Ranking nanobody variants against glutaredoxin-1

The target was glutaredoxin-1 from Rhabditida: MANTAVMKLSTPVLQAGATQRQQSEAKYSMFNIKMSNVKNYVDALIASKKVVVFSKSYCPYCTKARKALASFPLKEDALEWIEINERSDCSQIQDYLLSVTGSRSVPRVFIGGEFFGGGDQTAAAKQSGLLEKKLRAVAAI

The starting nanobody, numbered sequentially along its chain, was: QLQLVESGGGLVQAGGSMRLSCAASRNIDFYAMGWHRQAPGKQRELVAKIYDEDIFYADSVKGRFTISRDNTKNTVYLQMNSLKVEDTAVYYCAALLVRNMKTYWGQGTQVTVSS

Folding the sequences together gives this model.
Amino acid sequence: MANTAVMKLSTPVLQAGATQRQQSEAKYSMFNIKMSNVKNYVDALIASKKVVVFSKSYCPYCTKARKALASFPLKEDALEWIEINERSDCSQIQDYLLSVTGSRSVPRVFIGGEFFGGGDQTAAAKQSGLLEKKLRAVAAI
Amino acid sequence: QLQLVESGGGLVQAGGSMRLSCAASRNIDFYAMGWHRQAPGKQRELVAKIYDEDIFYADSVKGRFTISRDNTKNTVYLQMNSLKVEDTAVYYCAALLVRNMKTYWGQGTQVTVSS
């Protein structure tokens, strides 16, 4: 196939006169479509880059992760840094990150497709040399 | 918007020395500053990087190149000694704003090392 096919999920549309139960079911279907889109987005990012970080702009723990990673000679395309606090899907992203990492908190740092840690764990890993070892293992540096 | 302007490039004989400068339009204290280079037909590669107390050099330039910064002038330097023909490239200044991890690039300066 020369072109990538993109399958768009349809948003349920209620007709006039829908019952209260039908309205609740349509709202629930829209929620599931939104969560499926977030799962696909997050999983694709985590798989596509050597280092992926989900962050909020003013979070002090995210600052710890920024400083730790900024100290390494990351290859030009190795890092994807996602600021989620202004996105319309911020809460859904955090819900999905909870399901795959055990916490809604930011930062969520992924290295080589695997969850590595939050801000404190990333800073501690810099100090111990573990962060450098992991970055080299995935050829991010 | 941060702007970066490289200067100091040009033609130099192999074994010679050259100093590149990168003037930033804003305070560089909050950036990880670096030099990259791109030879014809090759991917751009990191040459040297300085952030806080951490300095990195690519293996190909260790012992020959020195990165430094002057915070009072918002300027980063690359001192290049013992130049080789293989160092011929366009050299780019790069600034990574640590607050948002966004990288800003200069327009580049040509360095040509003749045998």
């Amino acid at each position: 196939m020369a072109n990538t096919a993109v399958m768009k999920l349809s948003t349920p549309v209620l007709q006039a006169g829908a019952t209260q139960r039908q309205q609740s079911e349509a709202k629930y279907s829209m929620f599931n479509i939104k969560m499926s889109n977030v799962k696909n987005y997050v999983d694709a990012l985590i798989a596509s880059k050597k280092v992926v970080v989900f962050s909020k702009s003013y979070c002090p723990y995210c600052t710890k992760a920024r400083k730790a990673l900024a100290s390494f000679p990351l290859k030009e395309d190795a890092l994807e840094w996602i600021e989620i606090n202004e996105r319309s899907d911020c809460s859904q992203i955090q819900d999905y990150l909870l399901s795959v990492t055990g916490s809604r908190s930011v930062p969520r740092v992924f290295i080589g497709g695997e969850f590595f840690g939050g801000g404190d764990q990333t800073a501690a890993a810099k100090q111990s040399g573990l962060l450098e070892k992991k970055l080299r293992a995935v050829a991010a540096i | 918007q941060l702007q970066l302007v490289e200067s100091g490039g040009g033609l130099v004989q192999a074994g010679g020395s050259m100093r590149l400068s990168c003037a930033a339009s804003r305070n560089i204290d909050f950036y990880a500053m670096g030099w990259h280079r791109q030879a014809p037909g090759k991917q751009r590669e990191l040459v040297a990087k300085i952030y806080d107390e951490d300095i990195f050099y690519a293996d190909s330039v260790k012992g020959r190149f020195t990165i430094s910064r002057d915070n009072t002038k918002n300027t980063v330097y690359l001192q290049m000694n013992s130049l080789k023909v293989e160092d011929t490239a366009v050299y780019y200044c790069a600034a990574l704003l640590v607050r948002n991890m966004k990288t800003y690039w200069g327009q580049g300066t040509q360095v040509t090392v003749s045998s």

All structures and effects here were computed rather than measured, and rest on a prediction model's assessment of the interface.

The first trial was p.Met101Phe in the binder's CDR3, where methionine lay against target Arg66, Ala70 and Trp81. The variant ranked lower, so the starting design remained the template, meaning the best design so far. No reliable binding pose emerged, possibly because a rigid ring fitted this spot less well than a flexible chain.

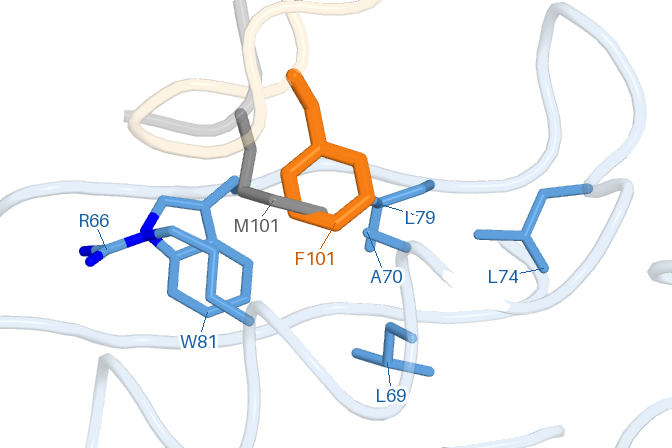
The p.Met101Phe site, with the old side chain gray, the new one orange, and target residues including Arg66, Ala70 and Trp81 blue. Each close-up shows one of several predicted models, with close polar atoms joined by dashes; only those that persist from model to model count as bonds in the text.

Next came p.Asp52Glu in CDR2, at an aspartate with no consistent target contact. This ranked higher and became the template. Glutamate had no steady partner either, so the contacts did not explain the gain, although its longer reach may have brought the negative charge nearer target Lys67.

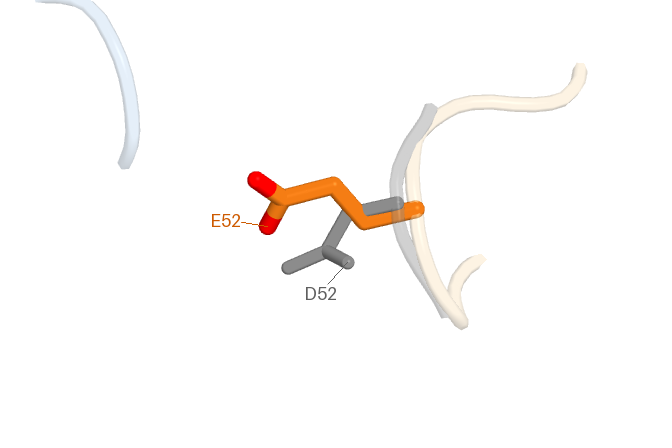
The p.Asp52Glu site, with no target residue near enough to draw.

The mutation p.Tyr51Trp enlarged a CDR2 ring that rested on target Ala70 and Ser71. It was predicted to diminish binding sharply and was dropped. The nanobody could no longer be placed with confidence, suggesting that the double ring was too bulky to lie against this helix.

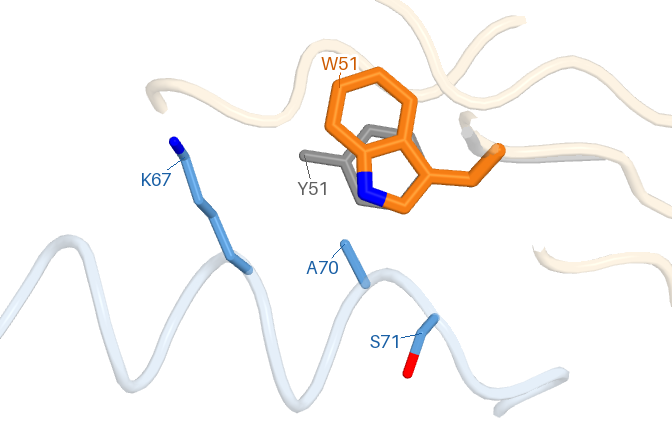
The p.Tyr51Trp site beside target Lys67, Ala70 and Ser71.

Then p.Met101Phe was tried on the Glu52 template, whose methionine touched target Arg66, Leu79 and Trp81. It ranked lower and was set aside. Phenylalanine kept those partners and added target Leu69 and Ala70, while binder Glu52 formed a salt bridge to target Lys67. However, binder Leu96, Val98 and Trp105 lost their respective contacts with target Ala70, Lys67 and Glu76. The ring probably made room for itself at its neighbours' expense.

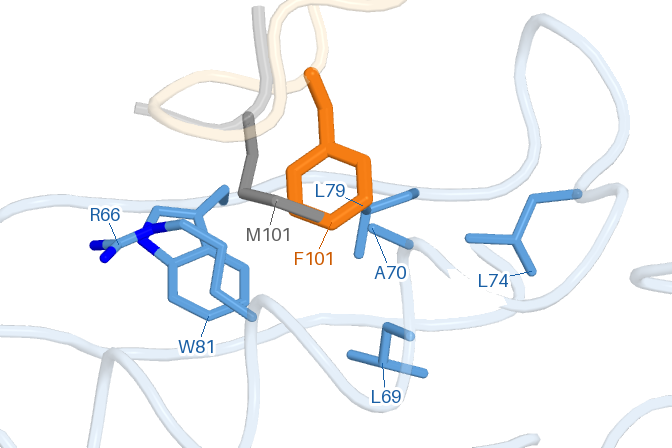
The p.Met101Phe site among target Arg66, Leu69, Ala70, Leu79 and Trp81.

In CDR2, p.Lys49Val replaced a lysine that hydrogen-bonded to the backbone of target Ala70 and Phe72 and also leaned on Phe72. The variant ranked far lower, leaving the template unchanged. Its pose was uncertain. A short valine side chain cannot donate a hydrogen bond and probably could not reach across to the target.

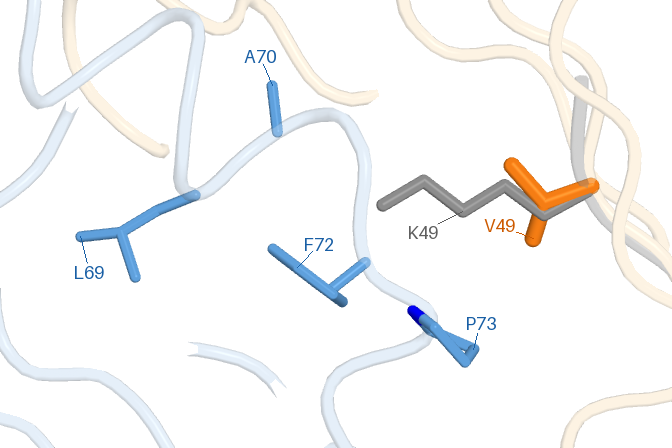
The p.Lys49Val variant laid onto the template's pose, near target Ala70, Phe72 and Pro73.

With p.Met101Tyr, a hydroxyl-bearing ring replaced the binder methionine that met target Arg66, Leu79 and Trp81. Predicted binding was greatly diminished, and methionine stayed. No dependable complex was modelled. Tyrosine may have combined the bulk of phenylalanine with the cost of putting a polar group in a largely greasy patch.

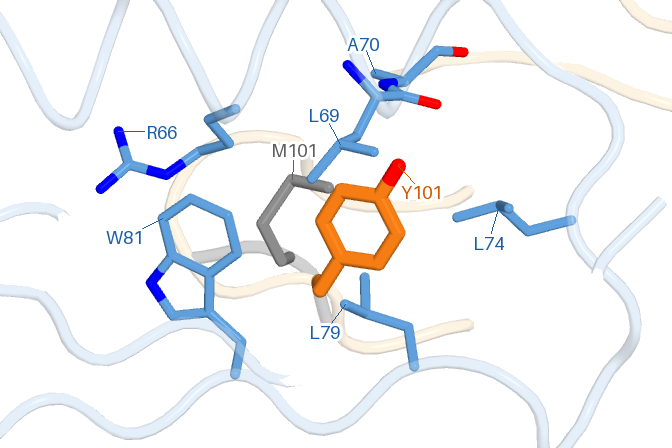
The p.Met101Tyr site facing target Arg66, Leu79 and Trp81.

The trial of p.Lys49Trp put a large aromatic group in place of the binder lysine bonded to the backbone of target Ala70 and Phe72. It ranked far higher and was carried forward. Tryptophan retained the hydrogen bond to Ala70 and lay against target Phe72 and Pro73. Binder Phe56 gained contacts with target Phe72 and Ile141, while binder Trp105 lost target Glu76. The indole likely suited this junction of helix and loop because it offers both a hydrogen-bond donor and a broad nonpolar face, a combination that lysine and valine lack.

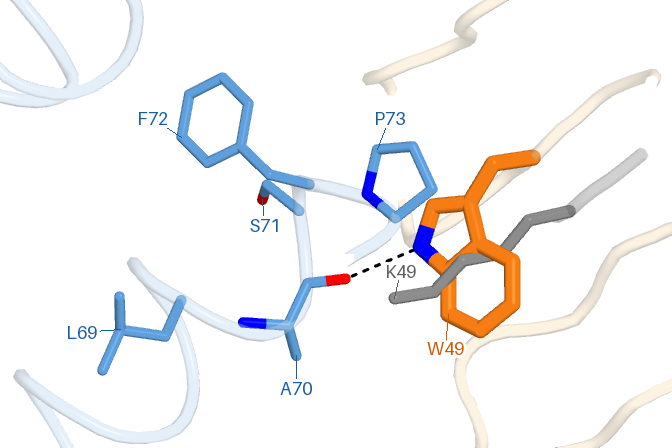
The p.Lys49Trp site with target Ala70, Ser71, Phe72 and Pro73.

A charge reversal, p.Glu53Arg, changed a CDR2 residue that had no regular partner on the target. The ranking was essentially unchanged, and the template kept glutamate. Arginine made no lasting contact either, which suggested that charge mattered little here.

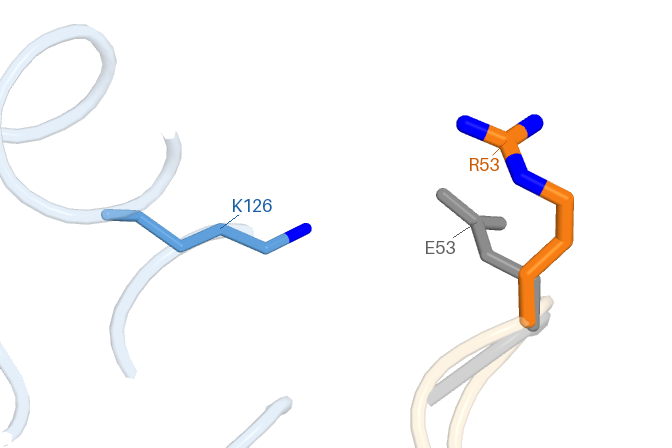
The p.Glu53Arg site near target Lys126.

In CDR3, p.Leu97Asp replaced a leucine that did not consistently touch the target. The mutation was predicted to boost binding and joined Glu52 and Trp49 in the template. Aspartate found no steady partner, and the backbone hydrogen bond between binder Arg99 and target Arg66 disappeared, so the contacts did not account for the gain. Longer-range attraction to target Arg66 and Lys67 was one possibility.

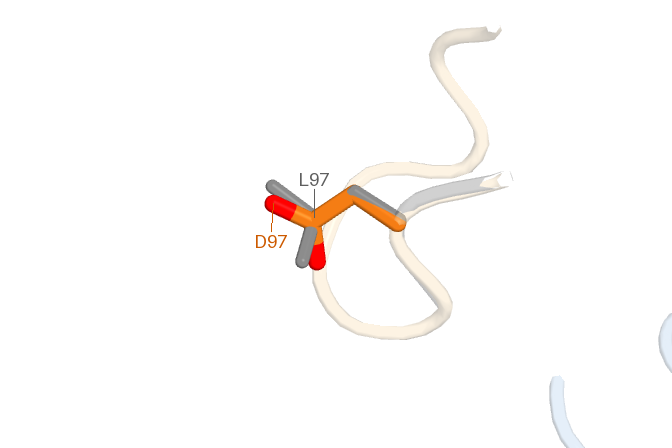
The p.Leu97Asp site, with no target residue close enough to show.

The mutation p.Tyr51Met removed the binder ring that now covered target Lys67, Ala70 and Ser71. This variant ranked lower and was not kept. Methionine reached the same residues, so the difference probably lay in the quality of the fit, with a flat, rigid ring of moderate size matching the helix better than a flexible chain.

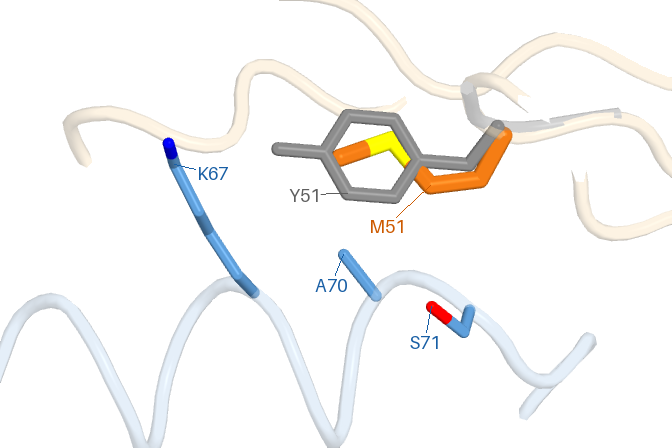
The p.Tyr51Met site against target Lys67, Ala70 and Ser71.

Next, p.Trp49Lys restored the starting residue where binder tryptophan bonded to the backbone of target Ala70 and contacted Phe72 and Pro73. It ranked far lower, so tryptophan remained. Lysine hydrogen-bonded to the backbone of Ala70 and Phe72, but the packing against the loop was gone, and binder Met101 lost target Leu79. An added hydrogen bond apparently could not replace the aromatic surface.

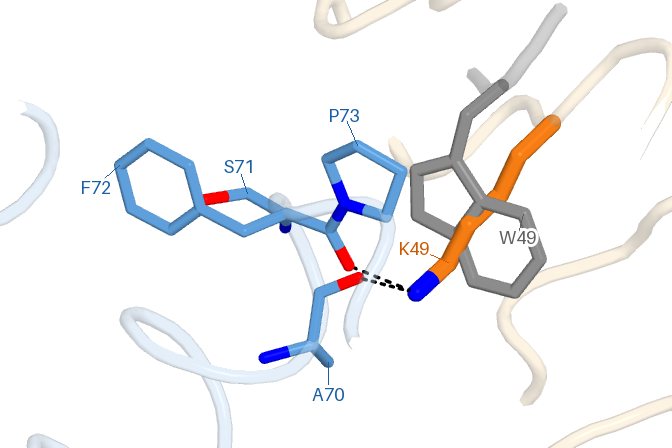
The p.Trp49Lys site beside target Ala70, Phe72 and Pro73.

With p.Phe56His, a smaller, more polar ring replaced the CDR2 phenylalanine that sat against target Phe72, Pro73 and Arg136. Predicted binding held about level, and the template stayed as it was. Histidine kept Phe72 and Pro73, lost Arg136 and hydrogen-bonded to the backbone of target Ser71. The new bond may have offset the lost packing.

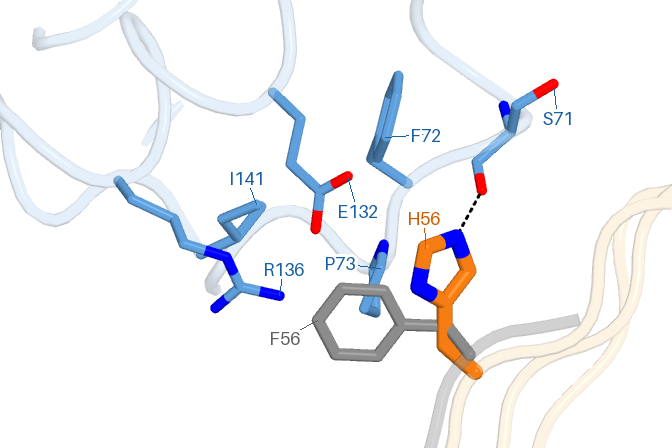
The p.Phe56His site among target Ser71, Phe72, Pro73 and Arg136.

In CDR1, p.Ala32Leu enlarged an alanine that touched target Ala70. The variant ranked much lower and was discarded. It gave no trustworthy pose. Two alanines in contact leave little spare room, so leucine probably held the nanobody away from the helix.

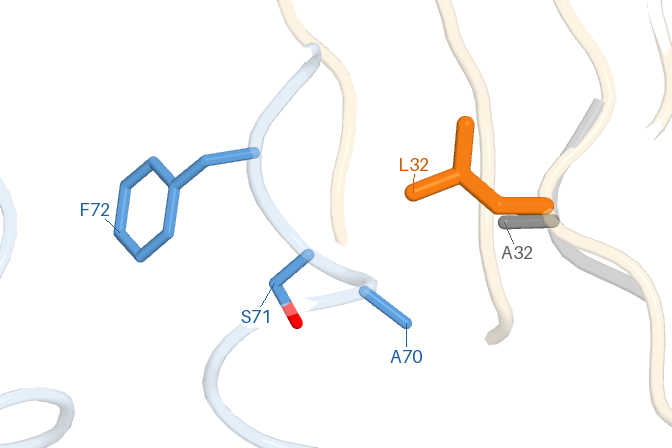
The p.Ala32Leu variant laid onto the template's pose, near target Ala70, Ser71 and Phe72.

The trial of p.Tyr51Arg introduced a positive charge where binder tyrosine met target Lys67, Ala70 and Ser71. It was predicted to diminish binding severely, and tyrosine was retained. The arrangement of the complex became uncertain. Losing the ring, as with methionine, may have been compounded by repulsion from Lys67.

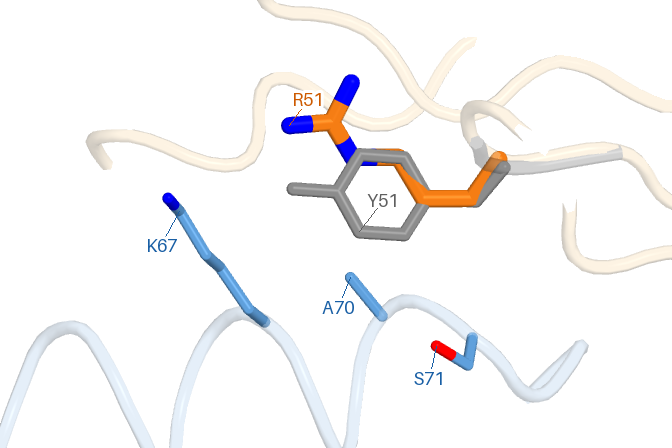
The p.Tyr51Arg site facing target Lys67, Ala70 and Ser71.

Next door, p.Glu52Trp replaced a binder glutamate that only grazed target Lys67. This ranked far lower and was not adopted. With no convincing pose to inspect, the cause was unclear, but tryptophan both removed a potentially helpful negative charge and added bulk that the edge of the interface may not have accommodated.

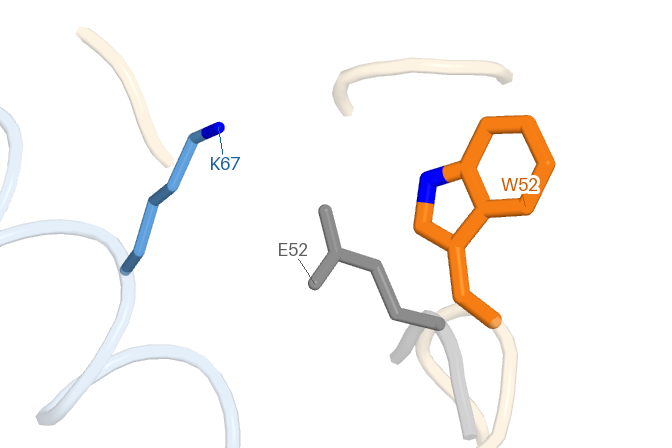
The p.Glu52Trp variant laid onto the template's pose, beside target Lys67.

The mutation p.Glu53Tyr placed a ring at a CDR2 position without stable target contacts. It ranked about the same, and glutamate stayed. Like arginine, tyrosine did not engage the target, consistent with a tolerant position outside the interface.

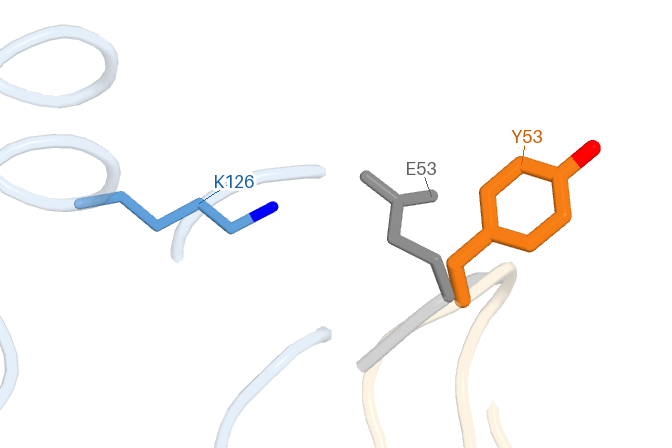
The p.Glu53Tyr site with target Lys126.

In CDR3, p.Arg99Asp reversed the charge of a residue that just brushed target Arg66. Predicted binding was diminished, so the template kept arginine. Aspartate also made only glancing contact and formed no salt bridge despite the opposite charges. The contacts left the loss unexplained, though a second acid near binder Asp97 might have unsettled the loop.

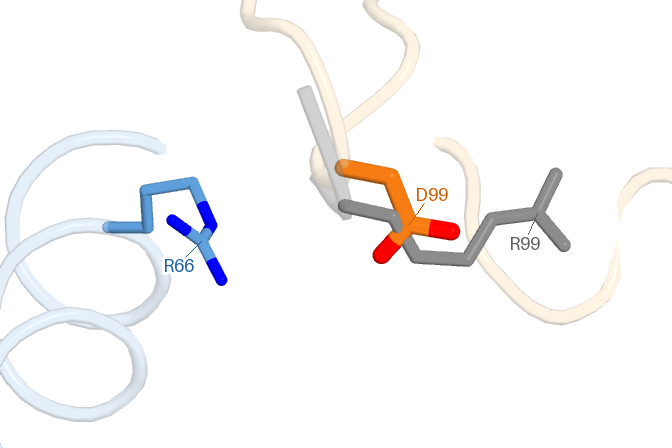
The p.Arg99Asp site near target Arg66.

Then p.Met101Tyr was tried with Trp49 and Asp97 present, the binder methionine still touching target Arg66, Leu79 and Trp81. It ranked far lower and was rejected. Tyrosine contacted Arg66 and Leu79 and hydrogen-bonded to the Arg66 backbone, but lost Trp81. Binder Glu52 gained a salt bridge to target Lys67, whereas binder Arg44 lost its bridge to target Glu76, and binder Leu96 and Val98 parted from target Ala70 and Lys67, respectively. As with phenylalanine, fitting a ring here seemed to disturb the wider interface.

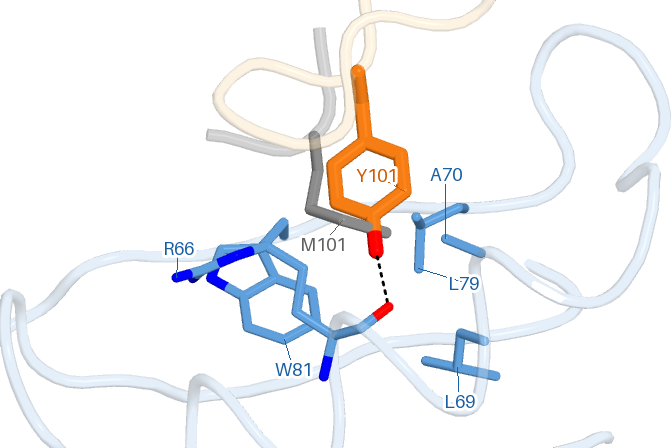
The p.Met101Tyr site among target Arg66, Leu69, Ala70, Leu79 and Trp81.

The best design overall carried p.Lys49Trp/p.Asp52Glu/p.Leu97Asp, ranked far higher than the start and had a confidently predicted interface. Its sequence was: QLQLVESGGGLVQAGGSMRLSCAASRNIDFYAMGWHRQAPGKQRELVAWIYEEDIFYADSVKGRFTISRDNTKNTVYLQMNSLKVEDTAVYYCAALDVRNMKTYWGQGTQVTVSS

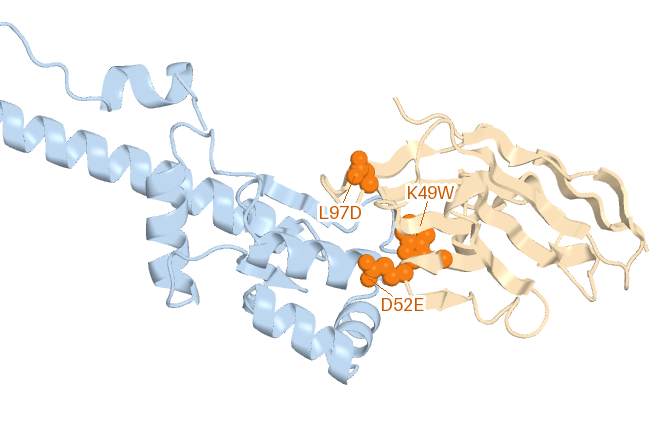
The whole final complex, with the target pale blue, the binder pale orange and side chains that differ from the start as orange spheres.

The predictions favored a binder fitted closely to the target helix around Arg66 to Ser71 and the following loop at Phe72 and Pro73. On the binder, that meant tryptophan at 49 for packing plus a backbone hydrogen bond, tyrosine at 51 against the helix, a small alanine at 32, and flexible methionine at 101 against target Leu79 and Trp81. Binder position 56 accepted either phenylalanine or histidine. Binder Leu46, Leu96 and Val98 supplied further packing, and Arg44 and Asp54 formed salt bridges to target Glu76 and Lys126, respectively, though none of these was varied.

Around the binder's rim, the predictions preferred glutamate at 52 and aspartate at 97 and were indifferent to the changes at 53. Acid was not favored everywhere, since arginine ranked above aspartate at 99. The substitutions to avoid were aromatic rings at 101, extra bulk at 32, tryptophan at 52, valine or lysine at 49, and tryptophan, arginine or, less severely, methionine at 51.